# Editing a nanobody against a ketosteroid isomerase-like protein

The target is a ketosteroid isomerase-like protein from Tumebacillus, possibly a single domain of it: MNKTLIAELNLFLKRYEDATNSHDFAQVAELIAEDAIYWFTDSSCEGIAAIRAYFDQGWATVKEEVYSIRGVRWIAQSDTVSTCTYEFYWQGYIEGVLCEGGGRGTNVLVKQGGRWQIIHEHLSIEQK

The starting binder is a nanobody (VHH): QVQLQESGGGLVQAGGSLRLSCAASGSDVSKNKVTWYRQAPGKQREWVATMLALGRKFYASSVEGRFTLSRDNAKNTVYLQMNSLKPEDTAVYYCNLKEGDTHYWGQGTQVTVSS

This is the structural model for those sequences.
Amino acid sequence: MNKTLIAELNLFLKRYEDATNSHDFAQVAELIAEDAIYWFTDSSCEGIAAIRAYFDQGWATVKEEVYSIRGVRWIAQSDTVSTCTYEFYWQGYIEGVLCEGGGRGTNVLVKQGGRWQIIHEHLSIEQK
Amino acid sequence: QVQLQESGGGLVQAGGSLRLSCAASGSDVSKNKVTWYRQAPGKQREWVATMLALGRKFYASSVEGRFTLSRDNAKNTVYLQMNSLKPEDTAVYYCNLKEGDTHYWGQGTQVTVSS
């Protein structure tokens, strides 16, 4: 396992977590590919415009949303393509009521022009 | 003109099920946020569940696991499937559609859960 590569990939996910918590899609957009495919737990979004709409609608509804990524495992990695699994958690206020949720995610990243970008994210509801 | 009509309420025994419908005209349920609220006599209106335009769903903790949102875009209708009903679920249920900054309300449908 290349420790330098894993450190770089973990930094990328921290940036993604931070960008998501900025509630500003311009920051998230720097980390995803223009033609990325996101399979959220309840809808599919193809391309950055659809993904933006999904994030914007969520932030408009879930006030003070805090999102976190935990338990990251890099299950395949190279200098140009990498895949991870993780657990995600969110909480925030809907209509003034504290709500929370979470599940598992799988992300596929590619490195283009010296930078990593997400080309695919697949989220599922936590199994119990 | 946007109009909402709730239906599917009624009298049901505790443990039973009902499916509420919110049929919209003049606006698309697939492009707007649709929210269910409920209000029991003498109480404040309570948030129940919300479906976002892109299909993301949220539930109040009091109904999570028992109530399920769905929609039929061809019928322009959002559904609230209510299972394992309890007497405390007794209320008038209202749907709300938010288009831009404007909220549209239905007239409500009564749900009564007997013990």

Residues are numbered sequentially along each chain, without an antibody numbering scheme. All structures and outcomes here are computed, and none has been tested experimentally.

The site on the target combines a helix (Tyr54, Gln57, Thr61), strand residues (Trp90, Ile94, Cys99) and loops (Asp42, Val62, Glu95). The binder's CDR2 sets Leu52 and Leu54 against the helix, Arg56 and Lys57 by Asp42, and Phe58 in a largely hydrophobic patch. Its framework residues Tyr37 and Trp47 meet the region around Glu95. Each step edits the incumbent, the best design so far.

## Step 1: p.Leu54Ile

The edit p.Leu54Ile in CDR2 is predicted to favor binding. Leucine rests against the target's Ala53, Tyr54 and Gln57, with a backbone hydrogen bond to Gln57. Isoleucine gives up the Ala53 contact, keeps the rest and adds a backbone hydrogen bond to the target's Ser43. The binder's own Ala53 also gains one to Gln57.

Isoleucine is as large as leucine but branches nearer the backbone, which may settle the loop where these bonds can form. This variant becomes the incumbent.

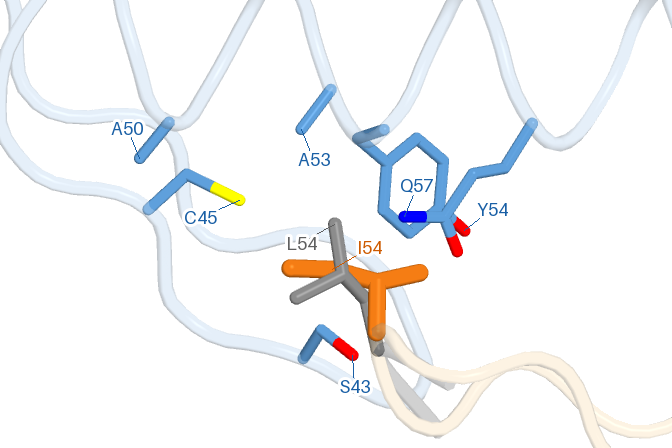
The binder's p.Leu54Ile near target Ser43, Tyr54 and Gln57, with the old side chain gray, the new one orange and target residues blue. Only one of the repeated predictions is pictured each time, with dashes for its possible hydrogen bonds; the text counts only contacts that most of the models share.

## Step 2: p.Ile54Val and p.Phe58Met

Together, p.Ile54Val and p.Phe58Met yield a binder expected to grip the target far less firmly than the incumbent. No reliable bound arrangement emerges. Valine shortens the side chain lying against the target's Tyr54 and Gln57, while methionine replaces the ring nestled among Thr61, Val62, Trp90 and Ile94. Either could loosen the hydrophobic fit, and both are dropped.

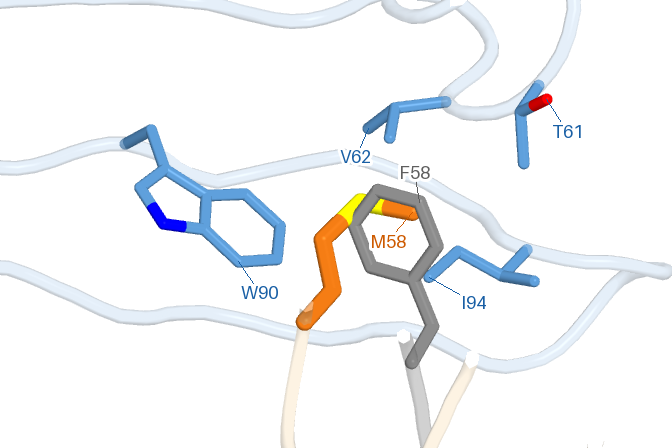
The edit p.Phe58Met among target Thr61, Val62, Trp90 and Ile94.

## Step 3: p.Lys33Arg

The p.Lys33Arg variant is predicted to bind about as well as the incumbent. In CDR1, lysine only grazes the target's Thr61, whereas arginine hydrogen-bonds to it. A bond at the interface rim may do little more than replace one to water. Lys33 stays.

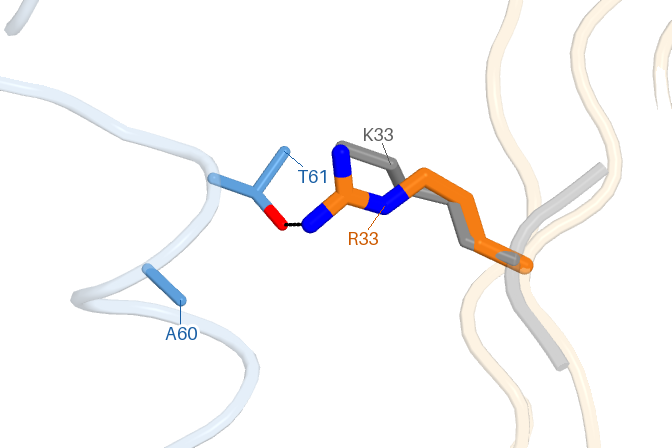
The edit p.Lys33Arg beside target Ala60 and Thr61.

## Step 4: p.Asp28Ile

Carrying p.Asp28Ile, the modelled complex appears about as stable as the incumbent's. Neither residue at this CDR1 position makes lasting contact with the target, so the added hydrophobic surface presumably has nothing to cover. Asp28 is retained.

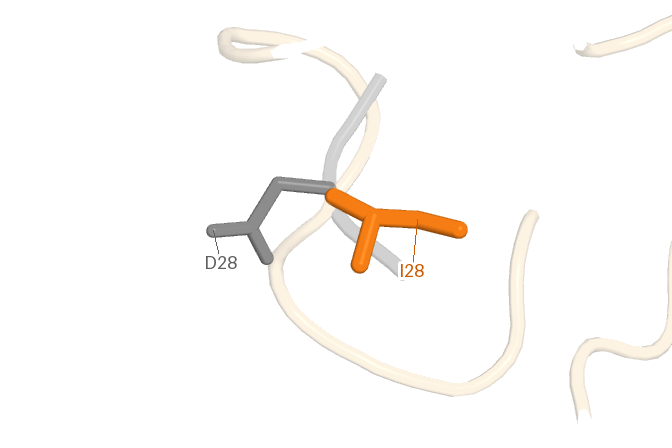
The edit p.Asp28Ile, with no target residue near enough to draw.

## Step 5: p.Gly55Arg and p.Lys57Asn

With p.Gly55Arg and p.Lys57Asn included, the binder is predicted to fall far short of the incumbent. Its placement on the target becomes uncertain. In the incumbent, Gly55 brushes the target's Asp42 and Lys57 forms a backbone hydrogen bond with it. Arginine could complement that acid, but the loop may need glycine's flexibility, or asparagine may serve poorly in place of lysine. Neither edit is kept.

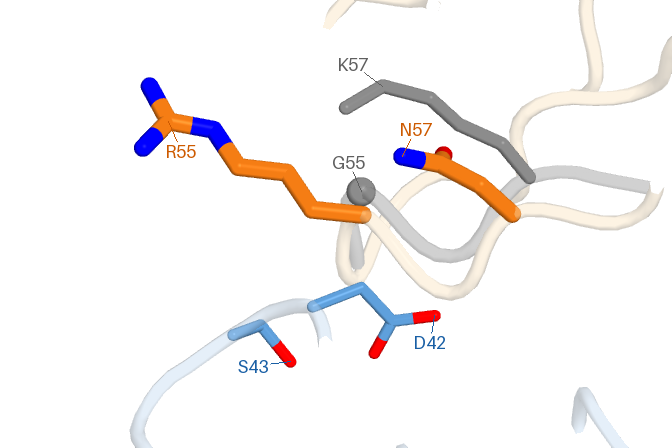
The edits p.Gly55Arg and p.Lys57Asn near target Asp42 and Ser43.

## Step 6: p.Ala53Thr and p.Lys57Asn

If the binder receives p.Ala53Thr and p.Lys57Asn, it is expected to bind much less strongly. Again there is no dependable pose. Threonine's branch might crowd the backbone bond between binder position 53 and the target's Gln57. However, Asn57 is shared with step 5 and could account for both results. The incumbent stands.

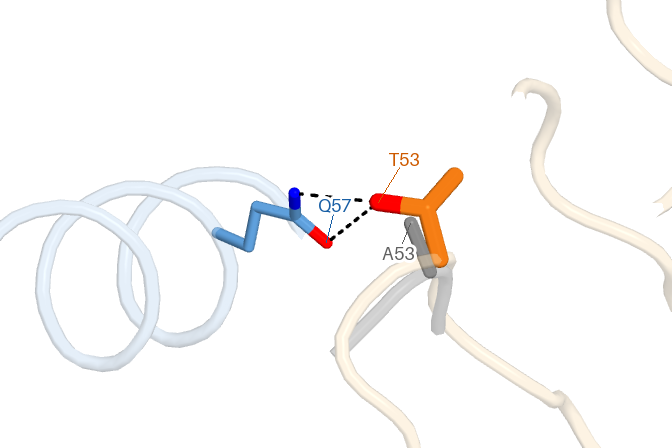
The edit p.Ala53Thr beside target Gln57.

## Step 7: p.Thr50Ile and p.Ala53Ser

The CDR2 edits p.Thr50Ile and p.Ala53Ser are predicted to favor binding strongly. The binder's Thr50 has no persistent target contact, while isoleucine just reaches the target's Thr61 and Ile94. Serine keeps alanine's backbone bond to Gln57 and adds a hydrogen bond through its small hydroxyl group, a natural partner for a glutamine amide.

Other binder residues gain too. Trp47 hydrogen-bonds to the backbone of the target's Ile94, Lys57 bonds to that of Asp42, and Ile54 now meets Cys45. This suggests a better seating of the whole binder, though neither edit can be credited alone. Both join Ile54 in the new incumbent.

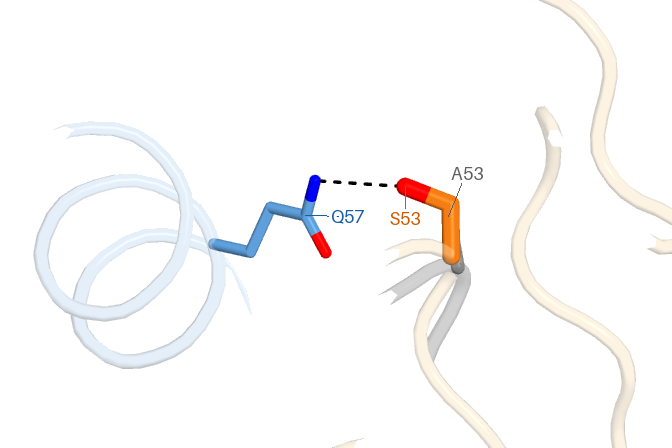
The edit p.Ala53Ser beside target Gln57.

## Step 8: p.Ile50Leu and p.Gly55Asp

Combining p.Ile50Leu and p.Gly55Asp gives a binder with a much weaker predicted grip than the incumbent. The complex has no trustworthy arrangement. Leucine reshapes the side chain near the target's Thr61 and Ile94. Aspartate removes glycine's flexibility and puts a negative charge by the target's Asp42, possibly repelling it. Both edits are discarded.

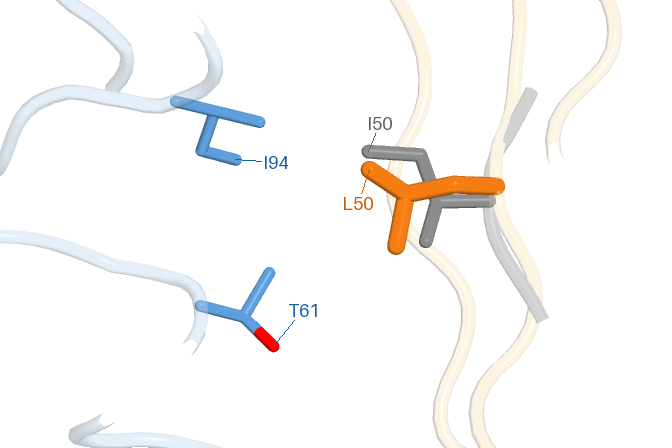
The edit p.Ile50Leu near target Thr61 and Ile94.

## Step 9: p.Ile50Val and p.Gly55His

The variant with p.Ile50Val and p.Gly55His is a far weaker predicted binder than the incumbent. Valine loses the light contact with the target's Thr61 and Ile94, and histidine, like glycine, merely skims Asp42 and Ser43.

Elsewhere in the binder, Leu52 leaves Thr61, Ile54 leaves Cys45, and Arg56 trades contact with Asp42 for Gly58. The loop seems displaced. Every replacement of Gly55 accompanies a large predicted loss, hinting that a side chain is unwelcome there, but each comes with a second edit. Ile50 and Gly55 remain.

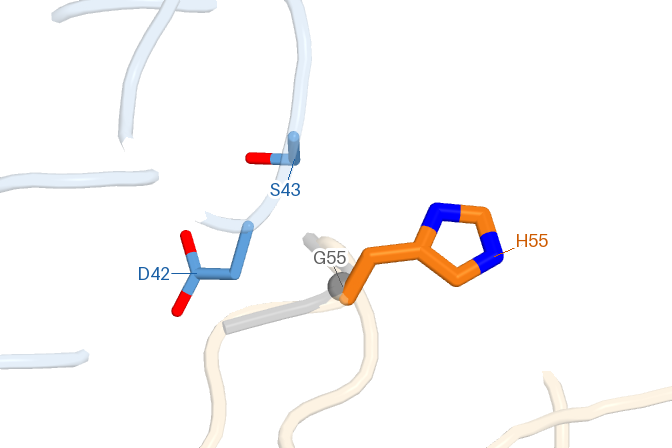
The edit p.Gly55His near target Asp42 and Ser43.

## Step 10: p.Arg56Tyr

With p.Arg56Tyr, the computed complex looks far less stable than the incumbent's. No convincing pose is found. Arginine lies against the target's Asp42 and Tyr54, and in the starting design it also forms a salt bridge with Glu65. A rigid, neutral ring probably suits these acidic surroundings less than a flexible, positive side chain. Arg56 stays.

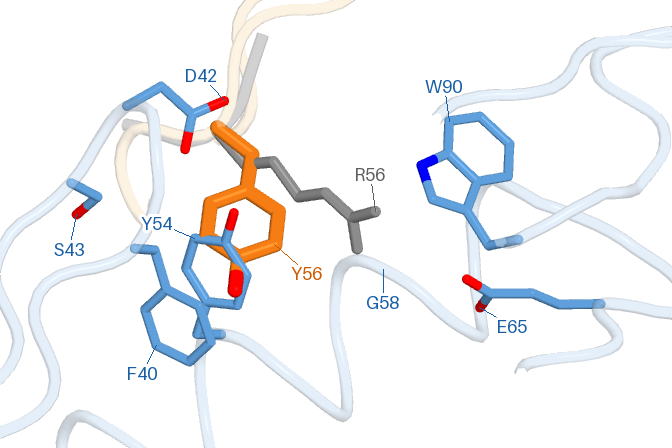
The edit p.Arg56Tyr, overlaid on the earlier design's pose, near target Asp42, Tyr54 and Glu65.

## Step 11: p.Arg56Tyr and p.Phe58Val

As long as p.Arg56Tyr and p.Phe58Val are included, the binder is expected to trail the incumbent by a wide margin. Its pose is again unresolved. Valine would fill less of the patch around the target's Trp90, but Tyr56 alone already causes a large predicted loss, so valine's own effect is unclear. The pair is set aside.

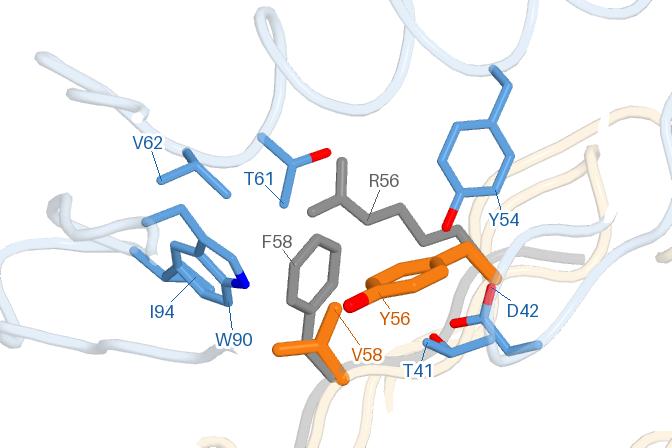
The edits p.Arg56Tyr and p.Phe58Val, overlaid on the earlier design's pose, near target Asp42, Tyr54, Trp90 and Ile94.

## Step 12: p.Leu52Arg

Edited by p.Leu52Arg, the binder is predicted to bind much less strongly. Leucine leans on the target's Gln57 and Thr61. Arginine stays against Gln57 and hydrogen-bonds to its backbone and to Thr61.

Meanwhile, the binder's Ile54 loses Cys45, Phe58 loses Trp90, and Arg56 shifts from Asp42 to Gly58. The new bonds apparently fail to repay the disturbed packing, so Leu52 is retained.

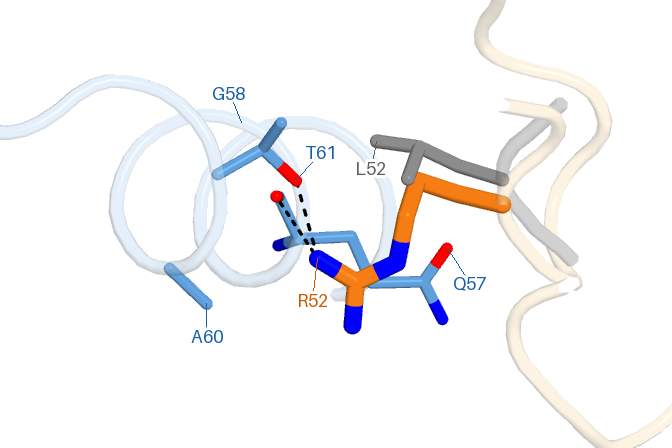
The edit p.Leu52Arg near target Gln57, Gly58 and Thr61.

## Step 13: p.Leu52Thr

The CDR2 edit p.Leu52Thr is predicted to disfavor binding heavily. The binder cannot be placed with confidence. Threonine is shorter and more polar than leucine, and may not span the target's Gln57 and Thr61. Taken with step 12, this suggests a need for a medium-sized hydrophobic side chain. The incumbent is unchanged.

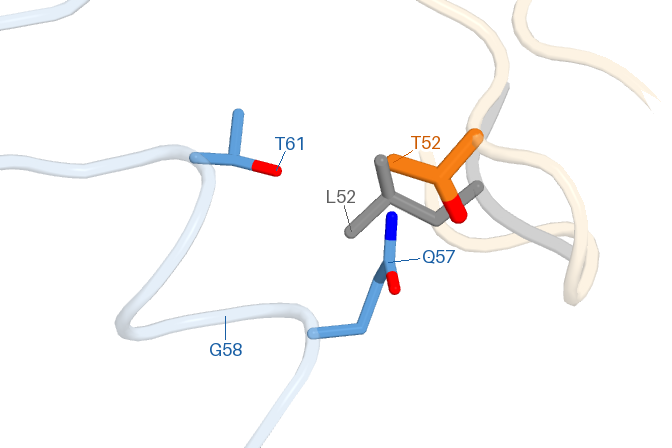
The edit p.Leu52Thr near target Gln57, Gly58 and Thr61.

## Step 14: p.Ile54Gly

The edit p.Ile54Gly yields a binder expected to hold the target far less firmly than the incumbent. Packing against the target's Cys45, Tyr54 and Gln57 disappears, and the backbone bonds to Ser43 and Gln57 fade to glancing contacts. The binder's Lys57 also loses its bond to the Asp42 backbone. Isoleucine's bulk therefore seems to brace the loop's hydrogen bonds, and Ile54 stays.

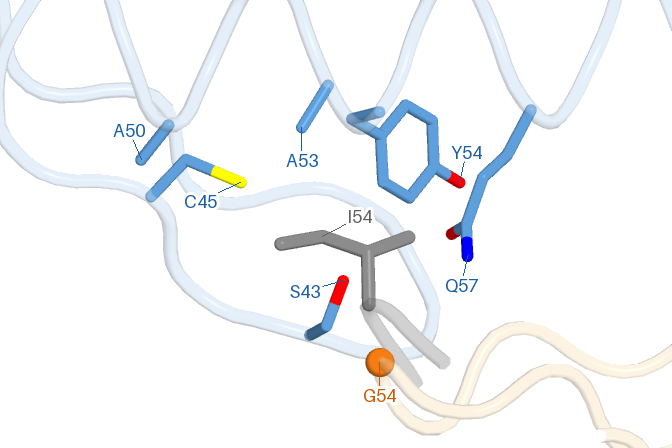
The edit p.Ile54Gly near target Ser43, Cys45, Tyr54 and Gln57.

## Step 15: p.Ser53Thr and p.Phe58Val

The variant with p.Ser53Thr and p.Phe58Val is predicted to be a much weaker binder than the incumbent. No credible pose results. Threonine keeps a hydroxyl but adds a methyl group beside the target's Gln57, while valine removes the ring from Val62, Trp90 and Ile94. Crowding or lost packing could explain the result, and neither edit is carried forward.

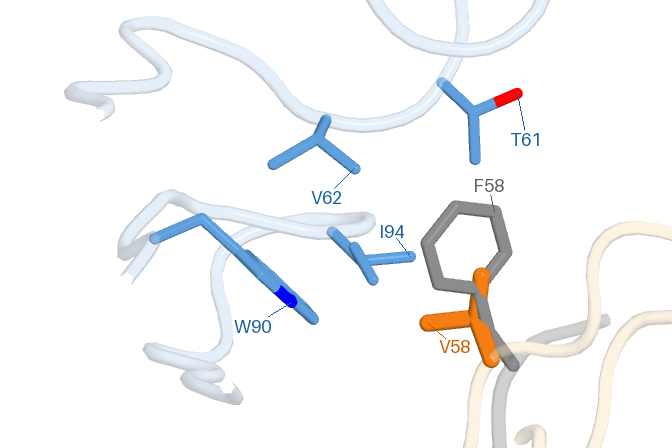
The edit p.Phe58Val among target Thr61, Val62, Trp90 and Ile94.

## The resulting design

The best design is that of step 7, carrying p.Thr50Ile, p.Ala53Ser and p.Leu54Ile. It has a confidently modelled interface and is predicted to bind far better than the start.

Its sequence is: QVQLQESGGGLVQAGGSLRLSCAASGSDVSKNKVTWYRQAPGKQREWVAIMLSIGRKFYASSVEGRFTLSRDNAKNTVYLQMNSLKPEDTAVYYCNLKEGDTHYWGQGTQVTVSS

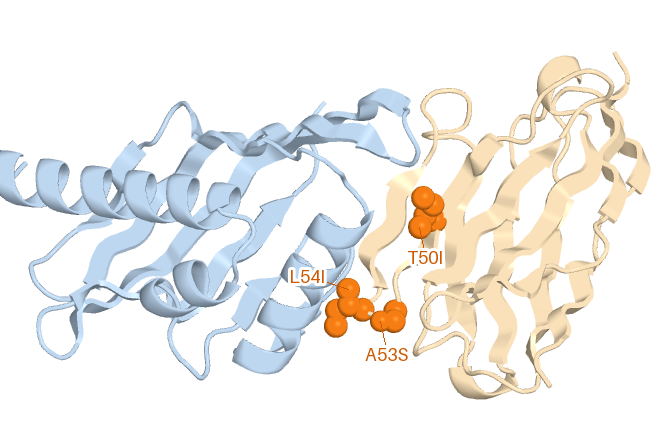
The whole final complex, with the target pale blue, the binder pale orange and side chains that differ from the start as orange spheres.

## What the target wants

The predictions favor a closely fitted CDR2. Against the target's helix, that means hydrophobic leucine at binder position 52 and bulky, branched isoleucine at 54. Isoleucine at 50 and a small hydroxyl at 53, bonded to the target's Gln57, are favored as a pair. Near the target's Asp42, position 56 prefers arginine to tyrosine.

The binder's Gly55, Lys57 and aromatic Phe58 are worth preserving, though they are only ever changed alongside other edits. Framework Tyr37 and Trp47, never edited, complete the interface at the target's Ile94, Glu95 and Cys99.

The predictions argue against stripping the side chain from position 54, placing polar residues at 52, or gaining hydrogen bonds at the expense of packing. The CDR1 edits tried at 28 and 33 offer no clear benefit.